An isoleucine, set between two lysines on a helix of Klebsiella integrase, began a hydrophobic strip bordered by positive charges. This was the site for a 63-residue, three-helix minibinder.

Target sequence: MSSMTNSLERLRKEKEKIKRQRREFKIKFVCLYVSILSHLKANPDNKVTKGSFGDAKKITVANDGFFFDISFKYDYARNKVRIIVSEESLSLKVRLTLRLTASKAKWRIVKISHKKFKYIFRVMKPQLIEELIVFLIRYL

Starting binder: NKELREIYDAFEDYVEYVYKLKQRKGSLSEKEKREIKKELKKFAKALGMSKRQLKYLEKNLAN

In silico complex, binder last:
């Protein structure tokens, strides 16, 4: 009886902890998403449309006859976000994996799945993820 | 919960407003910073944020 009660209480506390972690992560993800969106909209040559499907967020950028899709998929349990930038006519697909730092104060790129873009990142050394995405769309 | 989702949607819209404001003006006036911090406190309460999360929002949006 008391062992079962302790197990139920631990399960309830674990569920509450997971809910808090998901909420905290989503708030910081919203700030990242909106920052990227706003930086893209700041370029008047971009026609930017935002969207969502369930919990997934998307941004479409029409620029000079090209249509870039930027999709976001997050894993709150691992504090990770995957950003995929694609454009069909250029055969472009760049995948960025980001992690929240231990302080949960900023996002950090932990993986780039495109050889040319990885090289550009290394040379450019952007301070913000937004700058990297804007550069990709503007100069590709 | 529909009510909580509506609060998250409003929060996203407000964050977008702040970023657009910063982009147009380059920097925020002290009056604007105070107003943003006040509004962020309302969202923090509604969303059940910790003091640490509120400081994160203020640092990224109001300063």
């Amino acid at each position: 009886m008391s062992s079962m009660t302790n197990s139920l209480e631990r399960l309830r506390k674990e569920k509450e902890k997971i809910k808090r972690q998901r909420r905290e992560f989503k708030i910081k993800f919203v700030c990242l998403y909106v920052s990227i969106l706003s930086h893209l909209k700041a370029n008047p040559d971009n026609k930017v449309t935002k969207g969502s499907f369930g919990d997934a967020k998307k941004i479409t950028v029409a620029n000079d006859g090209f249509f870039f899709d930027i999709s976001f998929k997050y894993d709150y349990a691992r504090n990770k976000v995957r950003i995929i930038v694609s454009e069909e006519s250029l055969s472009l697909k760049v995948r960025l994996t980001l992690r929240l730092t231990a302080s949960k104060a900023k996002w950090r790129i932990v993986k780039i799945s495109h050889k040319k873009f990885k090289y550009i990142f290394r040379v450019m050394k952007p301070q913000l993820i937004e700058e990297l995405i804007v550069f990709l769309i503007r100069y590709l | 919960n529909k009510e909580l989702r509506e609060i998250y949607d409003a929060f996203e819209d407000y964050v977008e407003y702040v970023y657009k404001l910063k982009q147009r003006k380059g920097s925020l006036s002290e009056k604007e910073k105070r107003e943003i911090k006040k509004e962020l406190k309302k969202f923090a309460k509604a969303l059940g944020m910790s003091k640490r999360q509120l400081k994160y929002l203020e640092k990224n949006l109001a300063n």

The binder's first helix lay along the target's Ile27, Val30 and Val34, with glutamates reaching to nearby lysines. Its second helix, third helix and the loop between them gathered around target Ile27. All structures and binding outcomes here were computed, and none was measured. Each round mutated the best binder so far, called the reference.

## Round 1: positions 13, 56 and 57

Aspartate 13 was changed to glutamine, tyrosine 56 to glutamine and leucine 57 to tryptophan. On the first helix, Asp13 had grazed target Lys50. On the third, Tyr56 had rested against target Lys28 and Ala105, and Leu57 against Ile27. Computed binding went down, and no reliable pose emerged. Disturbed third-helix packing was a plausible cause, though the mutations were not separated.

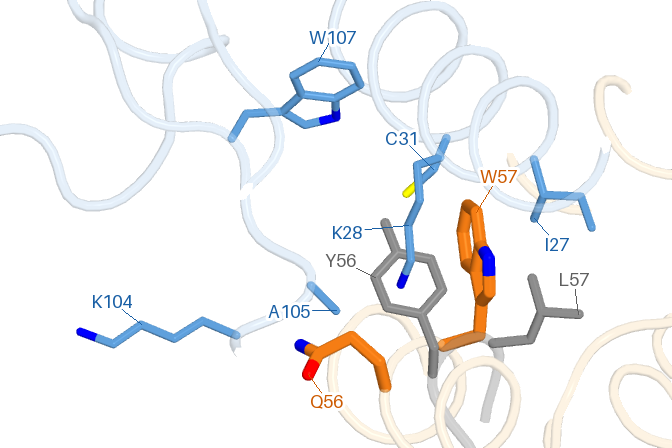
Tyrosine 56 to glutamine and leucine 57 to tryptophan, with old side chains gray, new ones orange and target residues, including Ile27, Lys28 and Ala105, blue. Dashes in these pictures mark polar contacts in a single prediction; the text follows the consensus of the predictions, so the two can differ.

## Round 2: position 39

Glutamate 39 to arginine altered a second-helix residue with no lasting target contact. The mutation was predicted to weaken binding and left the binder's placement uncertain. Contacts offered no explanation, although added positive charge may have suited this basic target poorly.

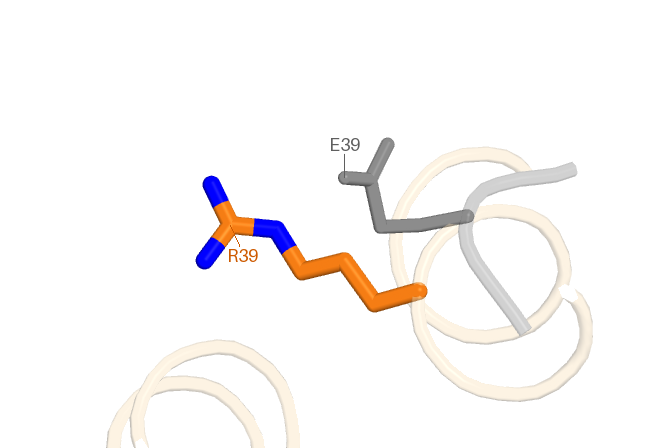
Glutamate 39 to arginine, overlaid on the reference pose, with no target residue close enough to draw.

## Round 3: position 12

Glutamate 12 to lysine reversed a first-helix charge. The glutamate had lain against target Val30 and Tyr33 and formed a salt bridge with Lys57. The modelled interaction got weaker. No dependable pose was found, probably because attraction to the target lysine had become repulsion.

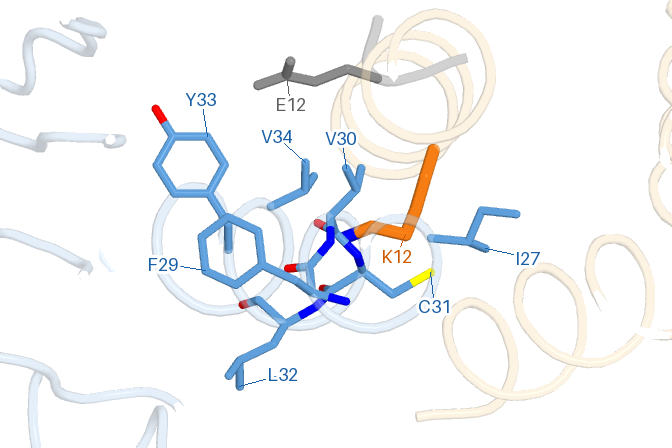
Glutamate 12 to lysine, overlaid on the reference pose near target Val30, Tyr33 and Val34.

## Round 4: position 11

Phenylalanine 11 to valine removed a first-helix ring that had covered target Ile27 and Val30. The calculation disfavored the mutation and could not place the binder reliably. Valine, though hydrophobic, was probably too short to span both residues.

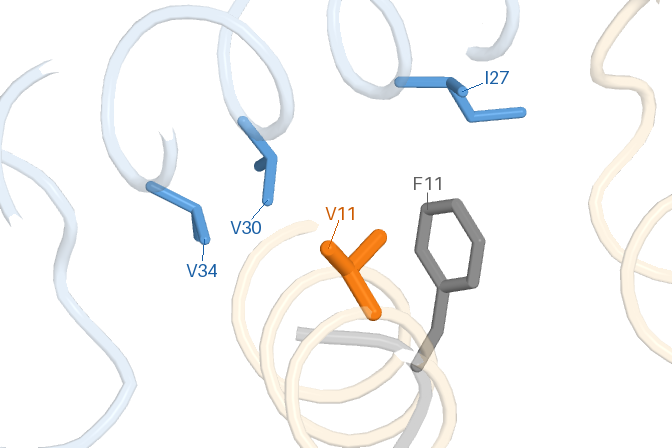
Phenylalanine 11 to valine beside target Ile27, Val30 and Val34.

## Round 5: position 20

Lysine 20 to isoleucine removed a first-helix positive charge close to target Lys41. Computed binding fell, leaving the pose unresolved. Relief of repulsion would have suggested the opposite, so the contacts did not explain the result.

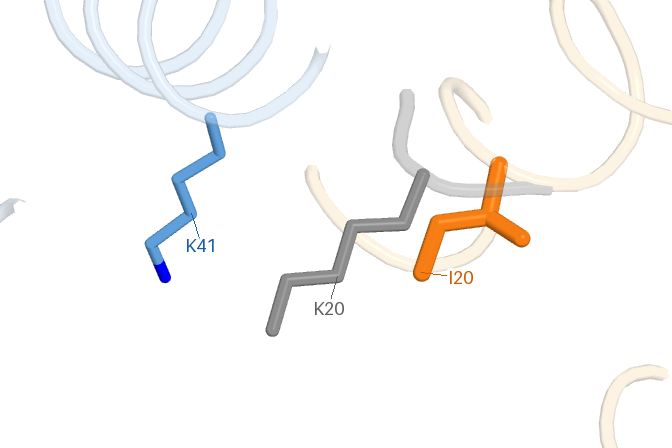
Lysine 20 to isoleucine beside target Lys41.

## Round 6: position 8

Tyrosine 8 to tryptophan enlarged a first-helix ring that had leaned on target Arg23 and Lys26. This was predicted to strengthen binding, and the variant became the reference. Trp8 kept both partners and also reached Ile27, while binder Gly48 gained a backbone hydrogen bond to target Arg23. The broader indole probably joined the hydrocarbon stems of the basic residues to the hydrophobic strip.

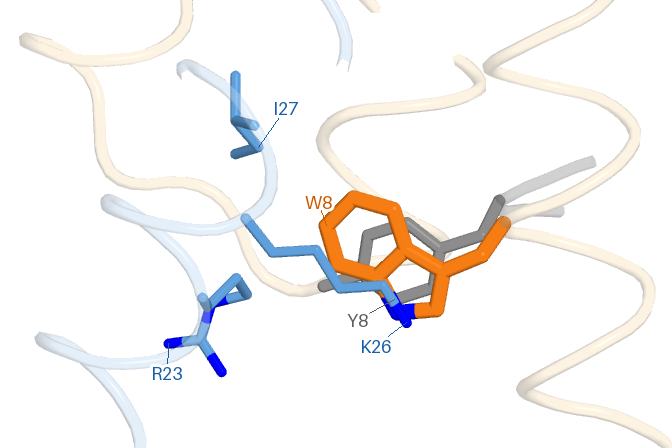
Tyrosine 8 to tryptophan among target Arg23, Lys26 and Ile27.

## Round 7: position 23

Glutamine 23 to threonine shortened a first-helix side chain that had hydrogen-bonded to the backbone of target Ser38. The modelled interaction got much weaker, with no trustworthy pose. Threonine can form hydrogen bonds but probably lacked the reach for this one.

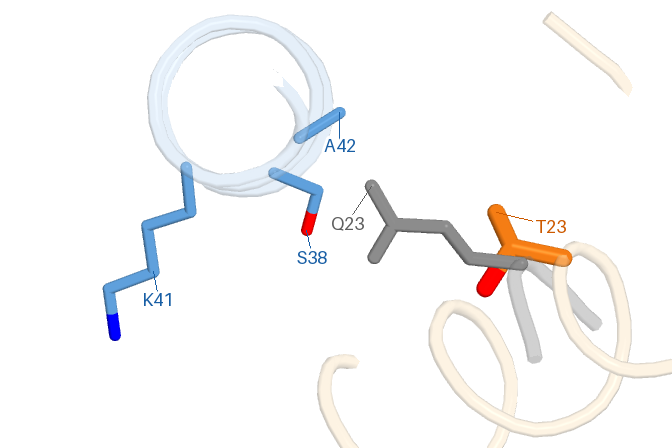
Glutamine 23 to threonine, overlaid on the reference pose near target Ser38, Lys41 and Ala42.

## Round 8: position 12

Glutamate 12 to aspartate kept the charge but trimmed a methylene from the side chain touching target Val30, Tyr33 and Lys57. Computed binding dropped sharply, and the binder's position became uncertain. Charge alone seemed insufficient: glutamate's length probably let it lie across the strip and still reach the lysine.

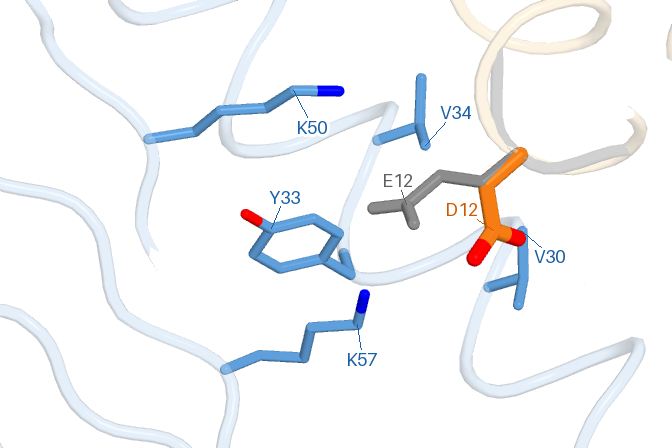
Glutamate 12 to aspartate, overlaid on the reference pose near target Val30, Tyr33, Lys50 and Lys57.

## Round 9: positions 48, 56 and 60

Glycine 48 to alanine, in the loop, accompanied tyrosine 56 to tryptophan and asparagine 60 to glutamine in the third helix. The Gly48 backbone had bonded to target Arg23, Tyr56 had met Lys28, and Asn60 had brushed Cys31. The calculation favored the combination, which became the reference.

Trp56 lay against target Lys28 and Cys31 and hydrogen-bonded to the Ala105 backbone. Ala48 only grazed Arg23, and Gln60 had no steady partner. These contacts suggested a benefit from the indole's broad face and hydrogen-bond donor, but no mutation could be credited individually.

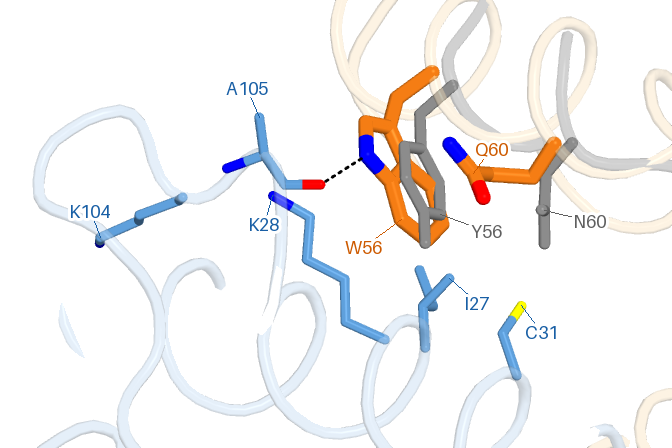
Tyrosine 56 to tryptophan and asparagine 60 to glutamine near target Lys28, Cys31 and Ala105.

## Round 10: positions 12, 13 and 57

This round combined glutamate 12 to aspartate, aspartate 13 to alanine and leucine 57 to arginine. Both acids had paired with target Lys50, Glu12 had also met Val30, Tyr33 and Lys57, and Leu57 had touched target Ile27. The set was predicted to weaken binding greatly and gave no reliable pose. Asp12 had already been disfavored alone; losing an acid and placing a charge beside Ile27 may have added to the cost.

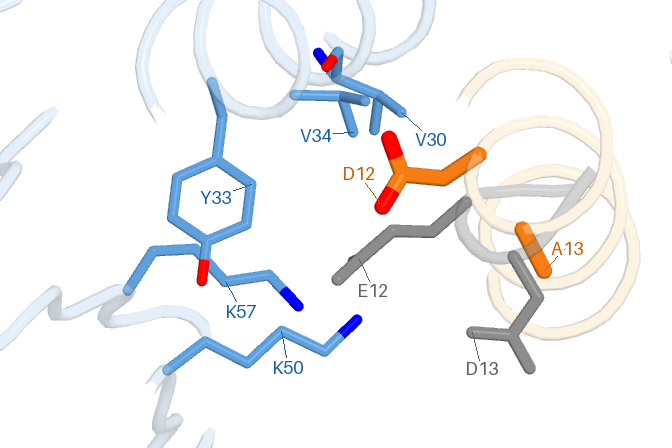
Glutamate 12 to aspartate and aspartate 13 to alanine, overlaid on the reference pose near target Tyr33, Lys50 and Lys57.

## Round 11: positions 8, 19 and 56

The mutations were tryptophan 8 to leucine, tyrosine 19 to phenylalanine and tryptophan 56 to histidine. Trp8 had covered target Arg23, Lys26 and Ile27; first-helix Tyr19 had met Val34 and Ser35; and Trp56 had engaged Lys28, Cys31 and Ala105. Computed binding went far down.

In a shifted pose, Leu8 retained only Lys26 and His56 only Ala105, while Phe19 added target Ser38. Binder Gln53 lost Glu24 and Leu57 lost Ile27, which binder Leu47 now touched. Shrinking both tryptophans was the likeliest cause, though unproven.

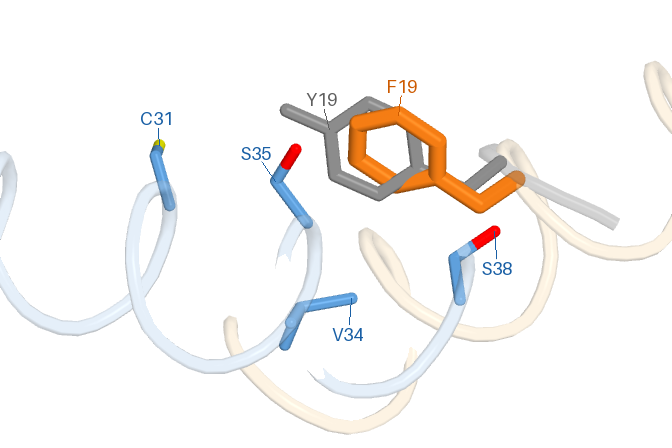
Tyrosine 19 to phenylalanine beside target Val34, Ser35 and Ser38.

## Round 12: positions 12, 56 and 59

Glutamate 12 to phenylalanine came with tryptophan 56 to alanine and lysine 59 to glutamate. Glu12 had crossed target Val30 and Tyr33 to pair with Lys50 and Lys57, and Trp56 had met Lys28, Cys31 and Ala105. Third-helix Lys59 had no regular partner. The variant was strongly disfavored by the calculation and could not be placed with confidence. The loss of salt bridges and of a large ring may both have contributed.

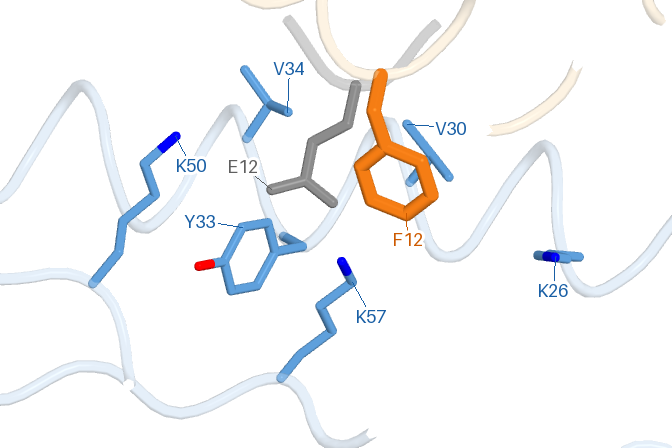
Glutamate 12 to phenylalanine near target Val30, Tyr33, Lys50 and Lys57.

## Round 13: positions 8, 15 and 53

Tryptophan 8 was changed to lysine, valine 15 to alanine and glutamine 53 to valine. Trp8 had rested on target Arg23, Lys26 and Ile27, first-helix Val15 on Val34, and third-helix Gln53 on Glu24. The modelled interaction became far weaker, with no clear pose. Lys8 probably faced repulsion, and the other mutations may have thinned the packing.

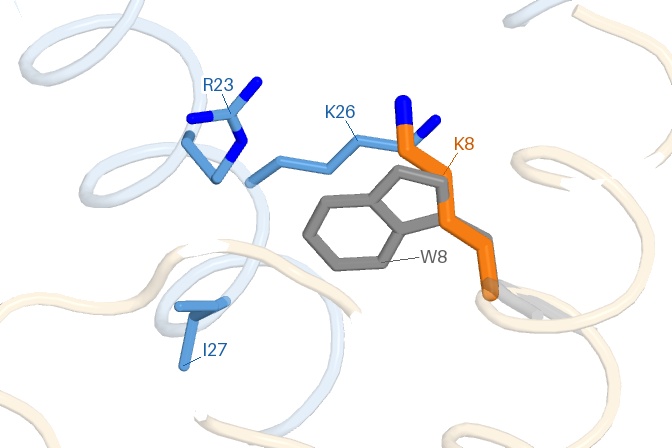
Tryptophan 8 to lysine, overlaid on the reference pose near target Arg23, Lys26 and Ile27.

## Round 14: position 62

Alanine 62 to leucine enlarged a residue near the end of the third helix that had no steady target contact. Computed binding went up, and the mutation was carried into the reference. Leu62 found no partner either. Elsewhere, the backbone of binder Ala48 gained a hydrogen bond to target Arg23, while Leu57 lost touch with Ile27. The effect was presumably indirect, perhaps a small adjustment in how the helices sat.

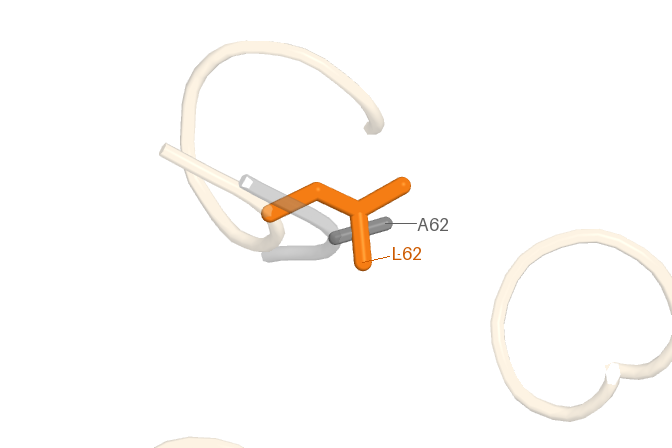
Alanine 62 to leucine, with no target residue near enough to show.

## Round 15: position 14

Tyrosine 14 to phenylalanine removed a hydroxyl from a first-helix residue without a lasting target contact. The mutation was predicted to weaken binding. Phe14 also stayed off the target, and binder Leu57 regained target Ile27, so the contacts left the decline unexplained.

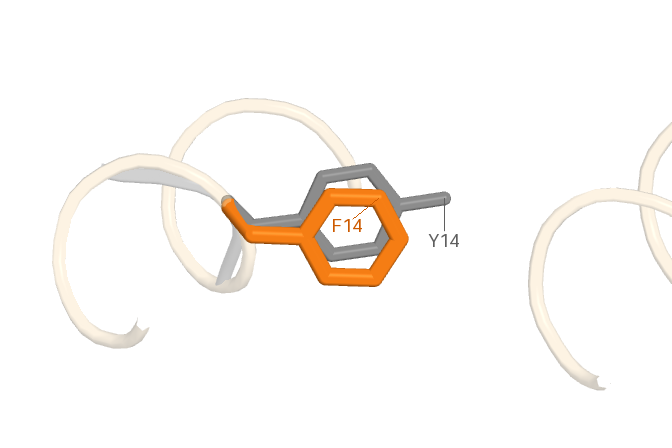
Tyrosine 14 to phenylalanine, with no target residue within drawing range.

## Round 16: positions 19, 23 and 48

Tyrosine 19 to leucine was joined by glutamine 23 to tryptophan and alanine 48 to glutamine. Tyr19 had covered target Val34, Ser35 and Ser38, and Gln23 had bonded to the Ser38 backbone. Ala48 had touched target Arg23 and bonded to it through its own backbone. The calculation disfavored the set.

Leu19 kept Val34 and Ser35, Trp23 lay against target His39 and Ala42, and Gln48 touched and hydrogen-bonded to Arg23. The new packing may not have repaid the loss of the contacts with Ser38.

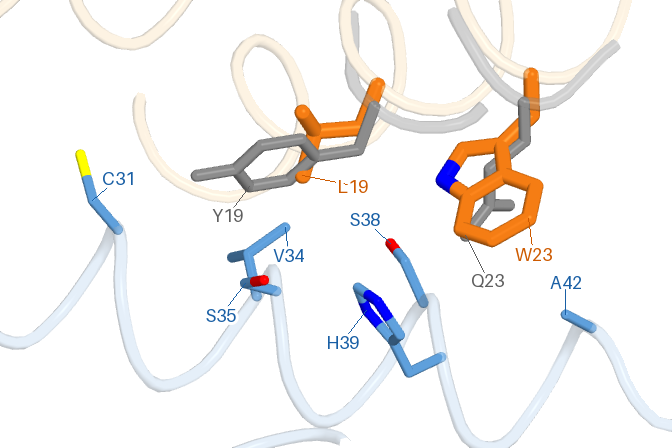
Tyrosine 19 to leucine and glutamine 23 to tryptophan along target Val34, Ser35, Ser38, His39 and Ala42.

## Round 17: position 6

Glutamate 6 to lysine reversed a first-helix charge that had no steady target partner. Computed binding stayed about the same, and the reference was kept. Lys6 made no lasting contact, and binder Ala48 lost its backbone bond to target Arg23. The charge probably lay too far from the interface to matter much.

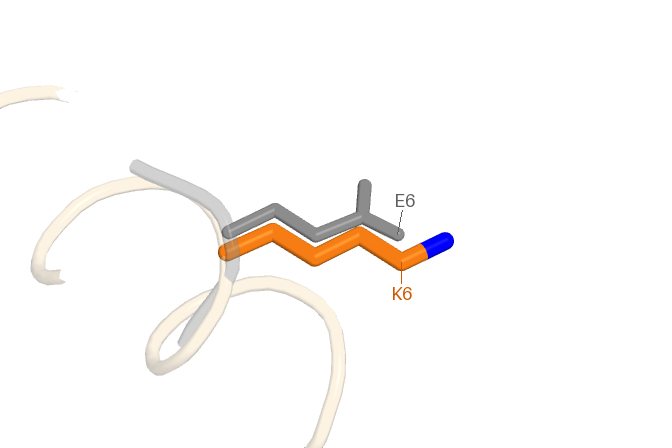
Glutamate 6 to lysine, with no target residue close enough to appear.

## Round 18: position 56

Tryptophan 56 to glutamine replaced the ring lying on target Lys28, Cys31 and Ala105. The modelled interaction got weaker. Binder Gln56 and Arg52 each formed a hydrogen bond to the backbone of target Ser103, but the ring's packing was gone. Buried surface seemed to be worth more here than polar bonds, which must compete with water.

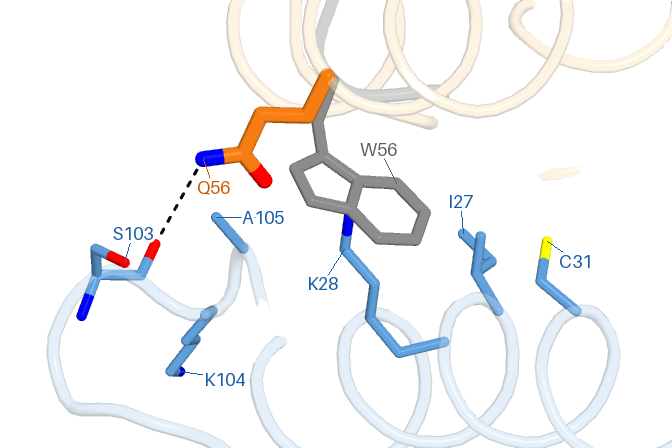
Tryptophan 56 to glutamine near target Lys28, Cys31, Ser103 and Ala105.

## Round 19: position 11

Phenylalanine 11 to tryptophan enlarged the ring over target Ile27 and Val30. Computed binding fell steeply, and no dependable pose remained. With valine also disfavored, this position appeared to need a close fit, for which the indole was probably too bulky.

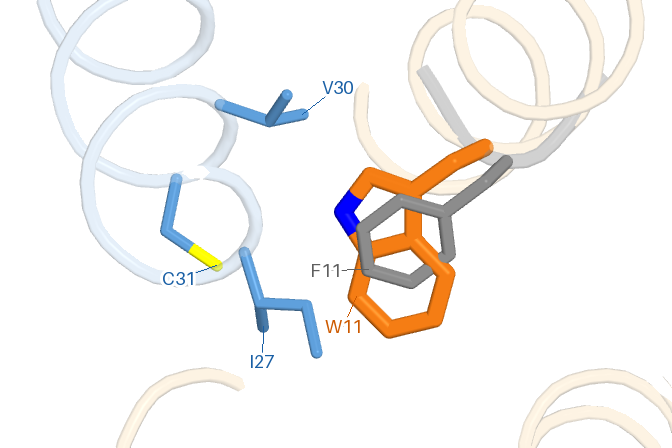
Phenylalanine 11 to tryptophan, overlaid on the reference pose near target Ile27, Val30 and Cys31.

## What the predictions favored

The best design came from round 14, with a confidently modelled interface and predicted binding far stronger than at the start. It carried tyrosine 8 to tryptophan, glycine 48 to alanine, tyrosine 56 to tryptophan, asparagine 60 to glutamine and alanine 62 to leucine.

Final binder: NKELREIWDAFEDYVEYVYKLKQRKGSLSEKEKREIKKELKKFAKALAMSKRQLKWLEKQLLN

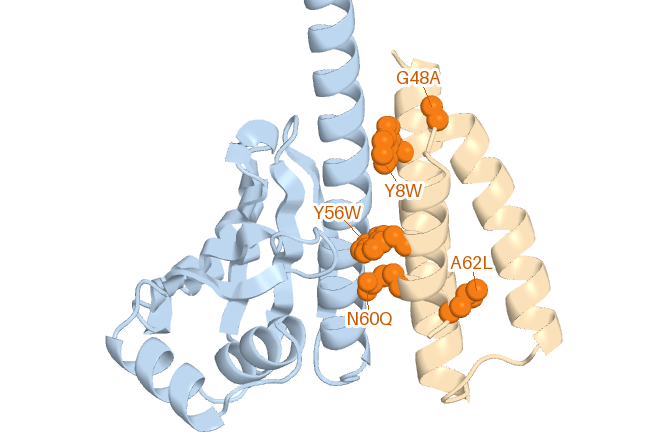
The whole final complex, with the target pale blue, the binder pale orange and side chains that differ from the start as orange spheres.

The predictions favored covering the target's hydrophobic strip with rings sized to each position: tryptophan at binder position 8 against Arg23, Lys26, Ile27 and Val30; phenylalanine at 11 over Ile27 and Val30; and tryptophan at 56 against Lys28, Cys31 and Ala105. Binder Val15 and Tyr19 extended this cover to target Val34, though neither was varied alone.

Around the strip, the calculation preferred polar side chains with enough reach: glutamate at 12 for target Lys50 and Lys57, and glutamine at 23 for the Ser38 backbone. In the final model, binder Asp13 and Glu16 added salt bridges to target lysines, and the backbones of Leu47 and Ala48 held target Arg23.

The predictions argued against shortening position 12 or 23, reversing the charge at 12, putting valine or tryptophan at 11, and trading the ring at 56 for a smaller polar group. Positions 14, 39 and 62 shifted computed binding without steady target contacts, so residues outside the interface could not be assumed neutral.